# Reshaping a minibinder against a Spiroplasmavirus-related protein

The target was a Spiroplasmavirus-related protein from Spiroplasma, or possibly one domain of it.

Target sequence: MNRYLESLKLKVNISTYALIIYEDLFGSYGELLNKLEKDKYEFSFILKLLFSFSKAADENQFKDFKEFCQKITFKEITENVNEINNLIMEFVGASVNDKNLQEYGELTKK

Starting binder sequence: QEELEEAEEMEARLASEQRERRKLVKEAKEGASSSGDGKELYRKLKIELAFVNIWLAAVRAYREELEEEEEQ

Modelled complex:
């Protein structure tokens, strides 16, 4: 389902298609998760995921990842943490039906 | 300045979220010893905590940059 992030003026889609795009461009999603689990994380992981979501929604929003990073500034990303992180958490956590996690998700939502 | 105050507020919120998620990870680790469901929850909570750690580091760097600009 396509969504529009008003603060970033960005169309996004967090579907299986976004996963395919991520893996085509950046490598194994499973390896990304393994690195995160082992505290081997980079800020670029957020940018790569967000770009993949944007390309899944509209292939023509950005020419490539370089253009995405040039047009979506560090300031814009850090000023919109909640909106972006909620999207990422939904993408990563969509397969888990855990009551404790669902309760935590409710507490961190608006 | 408003930008600095907003960054400080976001940093404080992320630091609080980090503390809460560290507690959840610790509790999940204690429950993970004997069940596959517990191990999967533990893994998921660690990954989510990693993202909060990334965000906190980024916002701190941004806040420090804003403070340096005001000193000049």

All structures and outcomes here were computed rather than measured, with each change in binding reflecting how a structure prediction rated that mutant's interface.

## The second helix and its flanks

The first mutant, R21I/W55I, was a far poorer predicted binder than the starting design. On the binder's second helix, W55 had nestled among target I46, I77, V81 and I84 and hydrogen-bonded to N85, whereas R21 on the first helix had only grazed target M89. The mutant could not be placed reliably, and the likelier cause was that isoleucine could not fill the indole's space.

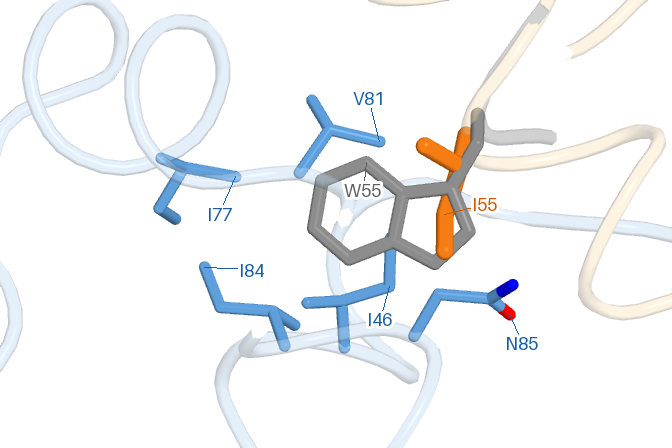
Binder mutation W55I beside target I46, I77, V81, I84 and N85, with the old side chain gray, the new one orange and target residues blue. Throughout, dashed lines are the polar contacts of just the one model drawn; the text counts only contacts that most of the models share.

With I47W/V59L, the modelled interaction got weaker. The new tryptophan kept the contacts with target L33, L36 and E37, reached V92 and V96, and hydrogen-bonded to E37 and the L33 backbone. Binder L59 met target T78 and V81, but R43 lost its hydrogen bond to target N34. The added contacts brought no net benefit, perhaps because the bulky ring disturbed its neighbors.

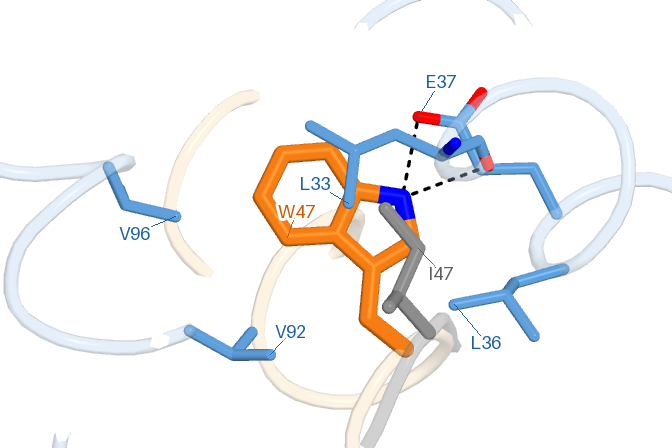
Binder mutation I47W among target L33, L36, E37, V92 and V96.

L24A/R43F/E48R was computed to be strongly unfavorable. Binder position 24 had no consistent partner, and position 48 touched target M89 with either charge. At position 43, phenylalanine lay against target L33, E37 and V96 but gave up arginine's salt bridge to E37 and hydrogen bond to N34. That polar loss may have contributed, as may the charge reversal at 48.

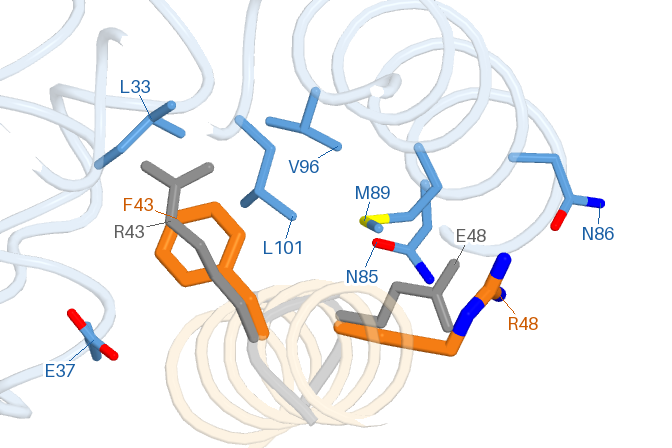
R43F and E48R near target L33, E37, M89 and V96, with the old binder laid onto the new pose.

The modelled interface deteriorated with W55F/V59L. Phenylalanine touched the same target residues as tryptophan, but without an indole NH it could not hydrogen-bond to target N85. Binder L59 rested on target T78. The smaller ring and missing bond offered a plausible explanation, although a cost from V59L could not be excluded.

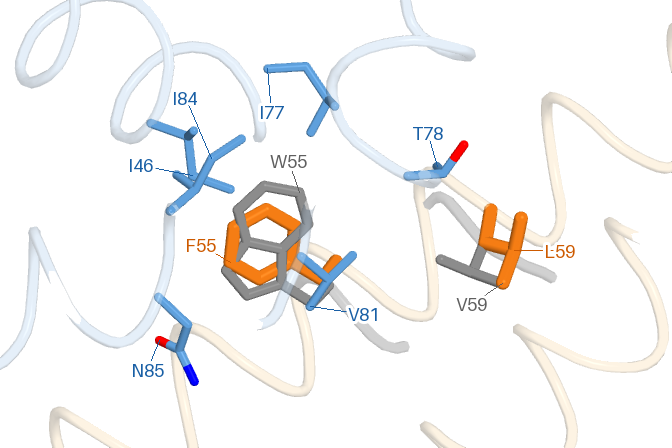
Binder mutations W55F and V59L with target I46, I77, T78, V81, I84 and N85.

R21F/I54N/Y62S made the modelled interaction much weaker and left the binder's placement uncertain. Binder I54 had fitted against target Y41, E42, F43 and I46, while Y62 had lain along target K75 and T78 and hydrogen-bonded to E79. An amide in a largely nonpolar site, together with a short serine at 62, probably undermined both patches.

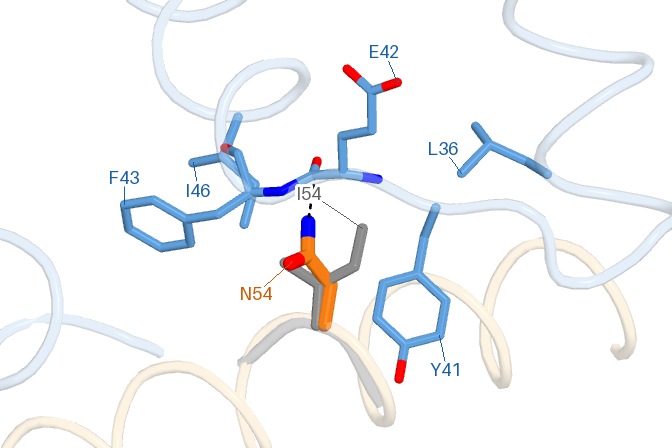
Binder mutation I54N next to target L36, Y41, E42, F43 and I46.

## Polar edges and the nonpolar center

R13A/R43E gave a poorer predicted binder. Neither new side chain held a partner, so R13's hydrogen bond to target N82 disappeared along with R43's links to target N34 and E37. Binder I47 also slipped away from target L36 and E37. Repulsion between the new glutamate and target E37 may have loosened this edge.

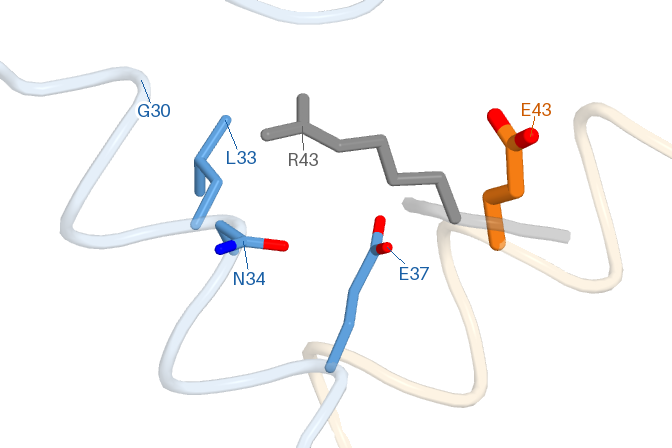
Binder mutation R43E facing target G30, L33, N34 and E37.

Under E48F/F51H, the modelled interface deteriorated sharply, and no dependable complex emerged. Binder F51 had been surrounded by target L36, I46, L49, I88 and V92, while E48 had touched target M89. Histidine is smaller and more polar than phenylalanine and costly to bury among aliphatic side chains, which made F51H the main suspect.

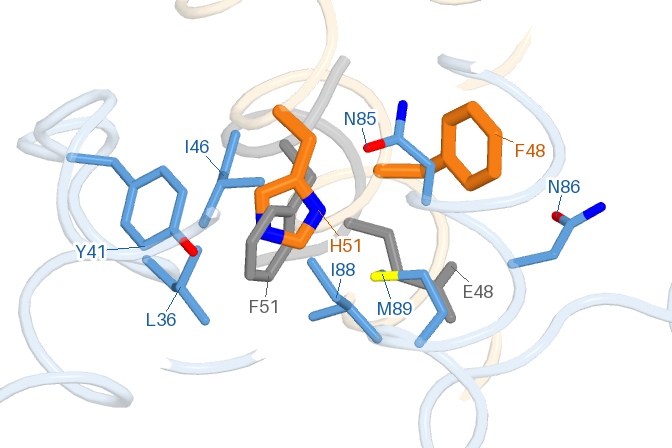
Binder mutations F51H and E48F with target L36, Y41, I46, I88 and M89.

L24R/K46R left the modelled interaction essentially unchanged, and the starting design remained the current lead. Binder position 24 still found no lasting partner. K46 had formed a salt bridge with target E37, whereas arginine paired with target D39 and hydrogen-bonded to the E37 backbone. This acidic stretch seemed to accept either basic residue.

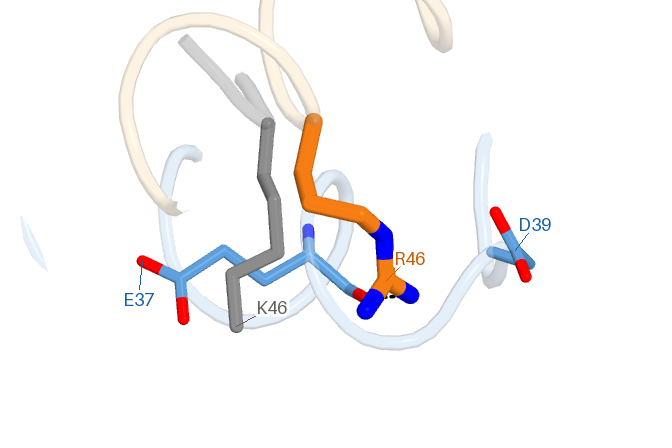
Binder mutation K46R beside target E37 and D39.

R21K/L24A/I47E was a much poorer predicted binder, with no well-defined docking. Binder positions 21 and 24 had contributed little contact, but I47 had leaned on target L33, L36 and E37. Glutamate there would put a charge against leucines and beside another carboxylate, the most plausible source of the damage.

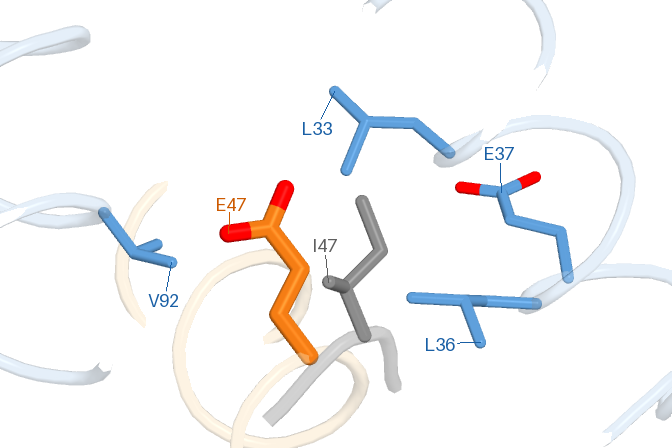
Binder mutation I47E among target L33, L36, E37 and V92.

M10L/I47A was computed to be unfavorable. Leucine preserved position 10's contact with target V81, but alanine at 47 only brushed target L33, L36 and V92, and binder R43 lost its hydrogen bond to target N34. A methyl group was probably too short to cover this nonpolar patch.

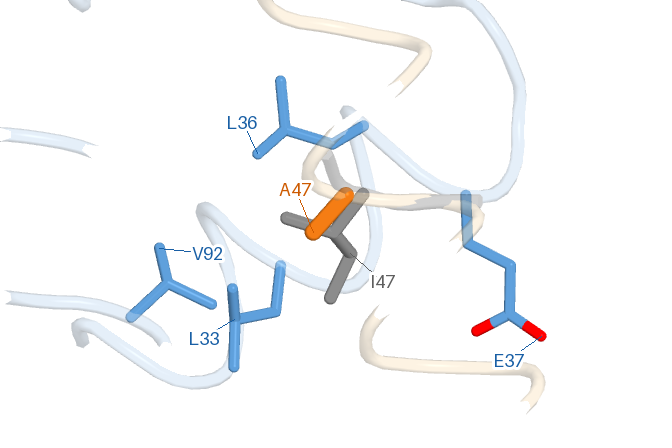
Binder mutation I47A with target L33, L36, E37 and V92.

The modelled interaction got far weaker with M10R/R43Y, and the mutant's position on the target was unreliable. Binder M10 had touched target V81, and R43 had bonded to target N34 and E37. Tyrosine could not reproduce that salt bridge, which fitted the earlier losses with position 43 mutated, but the new charge at 10 may also have mattered.

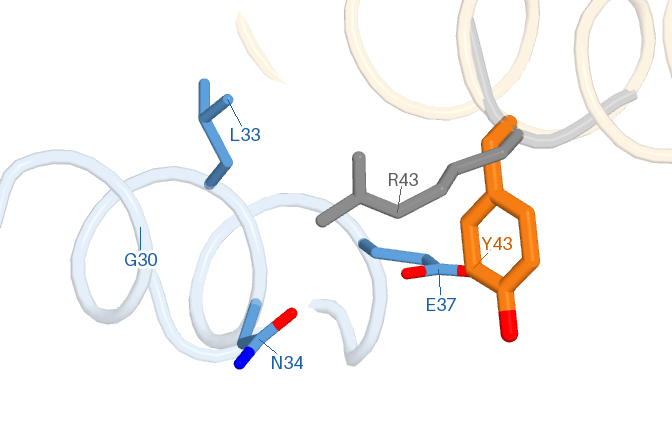
R43Y near target G30, L33, N34 and E37, with the mutant laid onto the earlier design's pose.

## Around target Y41, I46 and T78

R43S/I54L/V59F caused the modelled interface to deteriorate severely. Serine lost arginine's hold on target N34 and E37. Leucine at 54 kept target Y41, E42 and I46 but exchanged F43 for F45, and phenylalanine at 59 reached target T78 and V81. Meanwhile, binder L14 parted from target V81, and binder I47 from target L36. Lost polar bonds and rearranged packing could both have been responsible.

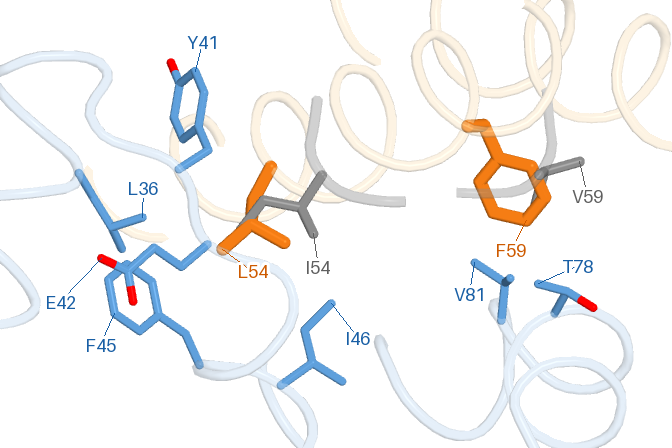
Binder mutations I54L and V59F with target Y41, E42, F45, I46, T78 and V81.

F51Y/I54G was computed to be highly unfavorable, yielding no trustworthy arrangement of the chains. Tyrosine would push a hydroxyl into the site lined by target L36, I46, L49 and I88. Glycine removed the side chain that had met target Y41 and I46, and it also tends to destabilize helices. Either mutation might have sufficed.

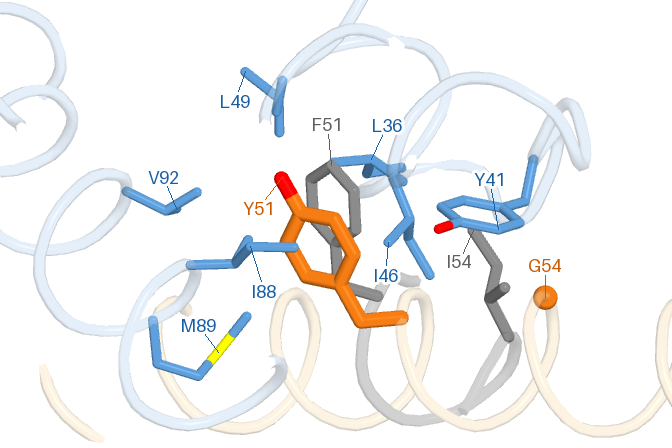
Binder mutations F51Y and I54G among target L36, Y41, I46, L49, I88, M89 and V92.

L24I/V59M was neither a better nor a poorer predicted binder, so the starting design stayed in place. Binder position 24 again made no persistent contact. Methionine at 59 settled against target T78, which valine had only skimmed, but extra contact there appeared to be worth little.

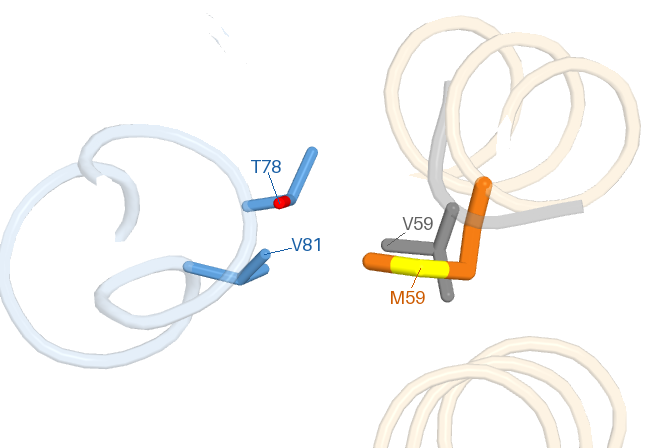
Binder mutation V59M beside target T78 and V81.

## From target F74 toward the C-terminal segment

With M10K/E48H/Y62R, the modelled interface improved, and this mutant became the current lead. Lysine at 10 lay against target E79, where methionine had touched V81, and histidine at 48 kept target M89. Arginine at 62 lost tyrosine's hydrogen bond to target E79 but added F74 to its contacts with K75 and T78, despite the like charge on K75.

Elsewhere, binder L41, F51 and A61 picked up target Y104, M89 and F74, respectively, while R43 lost its bond to target N34. Broader packing and a positive charge near target E79 may have helped, but no single mutation could be credited.

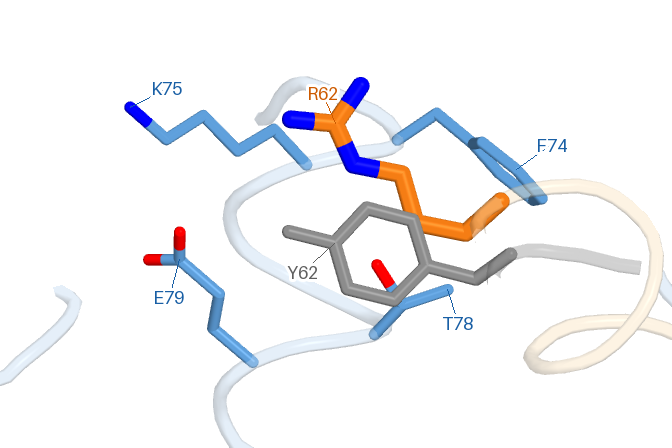
Binder mutation Y62R with target F74, K75, T78 and E79.

Adding L41Y/L45F to the current lead was computed to be roughly neutral, and neither mutation was kept. The binder's new tyrosine touched target Y104 just as leucine had, while position 45 switched from target Y104 to L101. The larger rings seemed only to replace existing contacts.

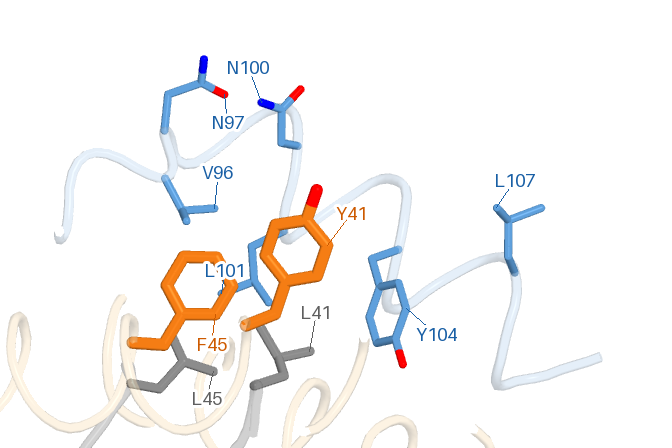
Binder mutations L41Y and L45F near target V96, N100, L101, Y104 and L107.

I47V/H48I made the modelled interaction stronger, and both mutations joined M10K and Y62R in the current lead. Valine retained the contact that I47 had been making with target L36. Histidine at 48 had touched only target M89, whereas isoleucine also engaged L101, Y104 and G105, and binder E17 gained target L107. A branched nonpolar side chain plausibly tied target M89 and the nearby C-terminal helix into a continuous binding surface.

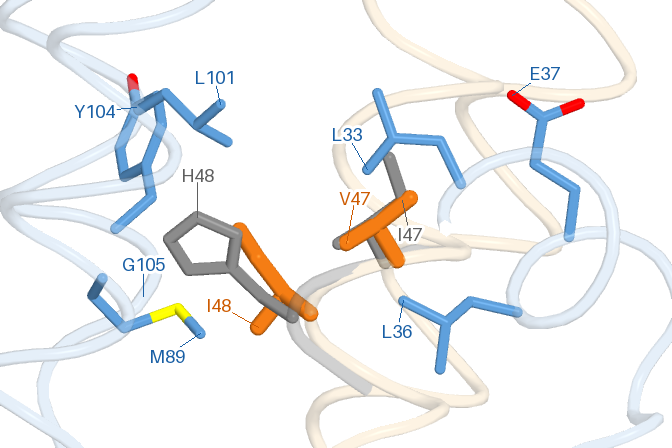
Binder mutations I47V and H48I with target L36, M89, L101, Y104 and G105.

The modelled interface held steady with K39R/V47I/A61L, which was not carried forward. Binder position 39 had no stable partner, and position 61 touched target F74 as either alanine or leucine. Restoring I47 added target L33, while binder E17 lost target L107. Valine and isoleucine thus looked interchangeable at 47, suggesting that H48I had supplied the preceding gain.

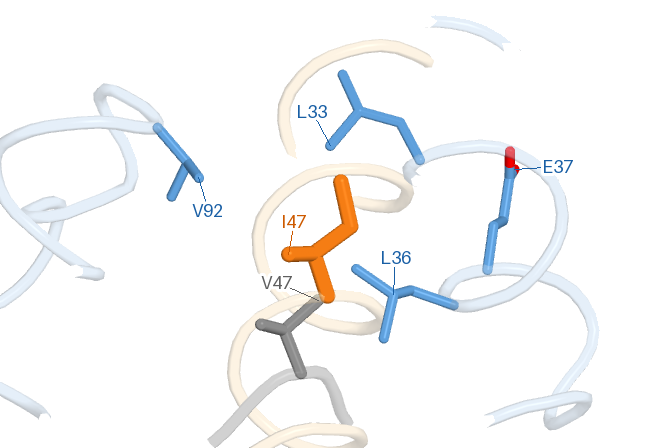
Binder mutation V47I among target L33, L36, E37 and V92.

R13Q/V47I/I48H was a poorer predicted binder than the current lead. Position 13 made only glancing contacts before and after, and position 47 kept target L36. Histidine at 48, however, retained M89 while losing target L101, Y104 and G105. The binder shifted, and its K10, E17 and K46 lost their respective links to target E79, L107 and the E37 backbone. Since V47I had appeared harmless, I48H was the likeliest cause, though it was not tested alone.

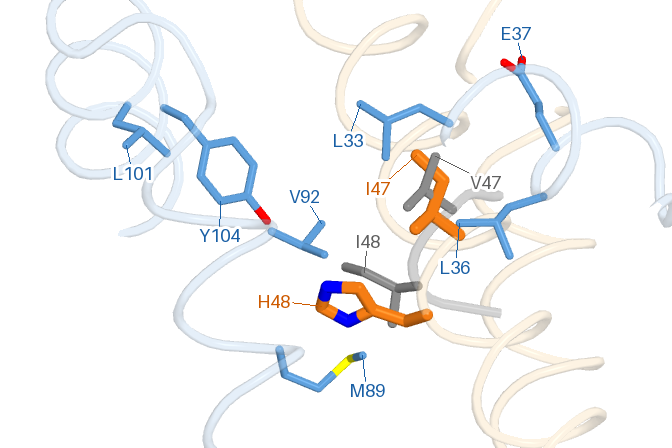
Binder mutations I48H and V47I with target L33, L36, M89, L101 and Y104.

## The interface as a whole

The best design carried M10K/I47V/E48I/Y62R relative to the start. It was a far better predicted binder, with a confidently modelled interface.

Final binder sequence: QEELEEAEEKEARLASEQRERRKLVKEAKEGASSSGDGKELYRKLKVILAFVNIWLAAVRARREELEEEEEQ

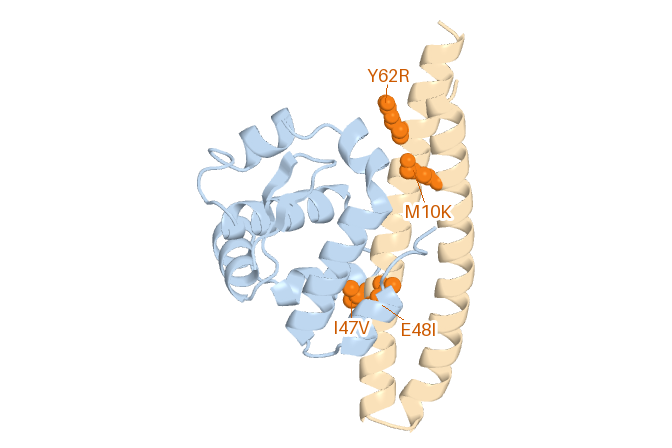
The whole final complex, with the target pale blue, the binder pale orange and side chains that differ from the start as orange spheres.

The predictions favored a nonpolar face on the binder's second helix, centered on F51, I54 and W55. Phenylalanine suited the aliphatic site around target L36, L49 and I88, isoleucine fitted beside target Y41 and F43, and tryptophan covered target I77, V81 and I84 while hydrogen-bonding to N85. Every mutant that altered this core was computed to be unfavorable, although each also carried other mutations. Beside the core, the models preferred valine or isoleucine at binder position 47, and isoleucine at 48 to reach from target M89 to L101 and Y104.

At the edges, the predictions favored keeping binder R43 and a basic residue at 46 near target E37, with binder K10 by target E79 and R62 by target F74 arriving as part of a favorable combination. Changes at binder positions 24, 39, 41, 45, 59 and 61 brought no evident benefit. The substitutions to avoid, by these predictions, were smaller or more polar residues in the core, alanine, tryptophan or glutamate at 47, and loss of the arginine at 43.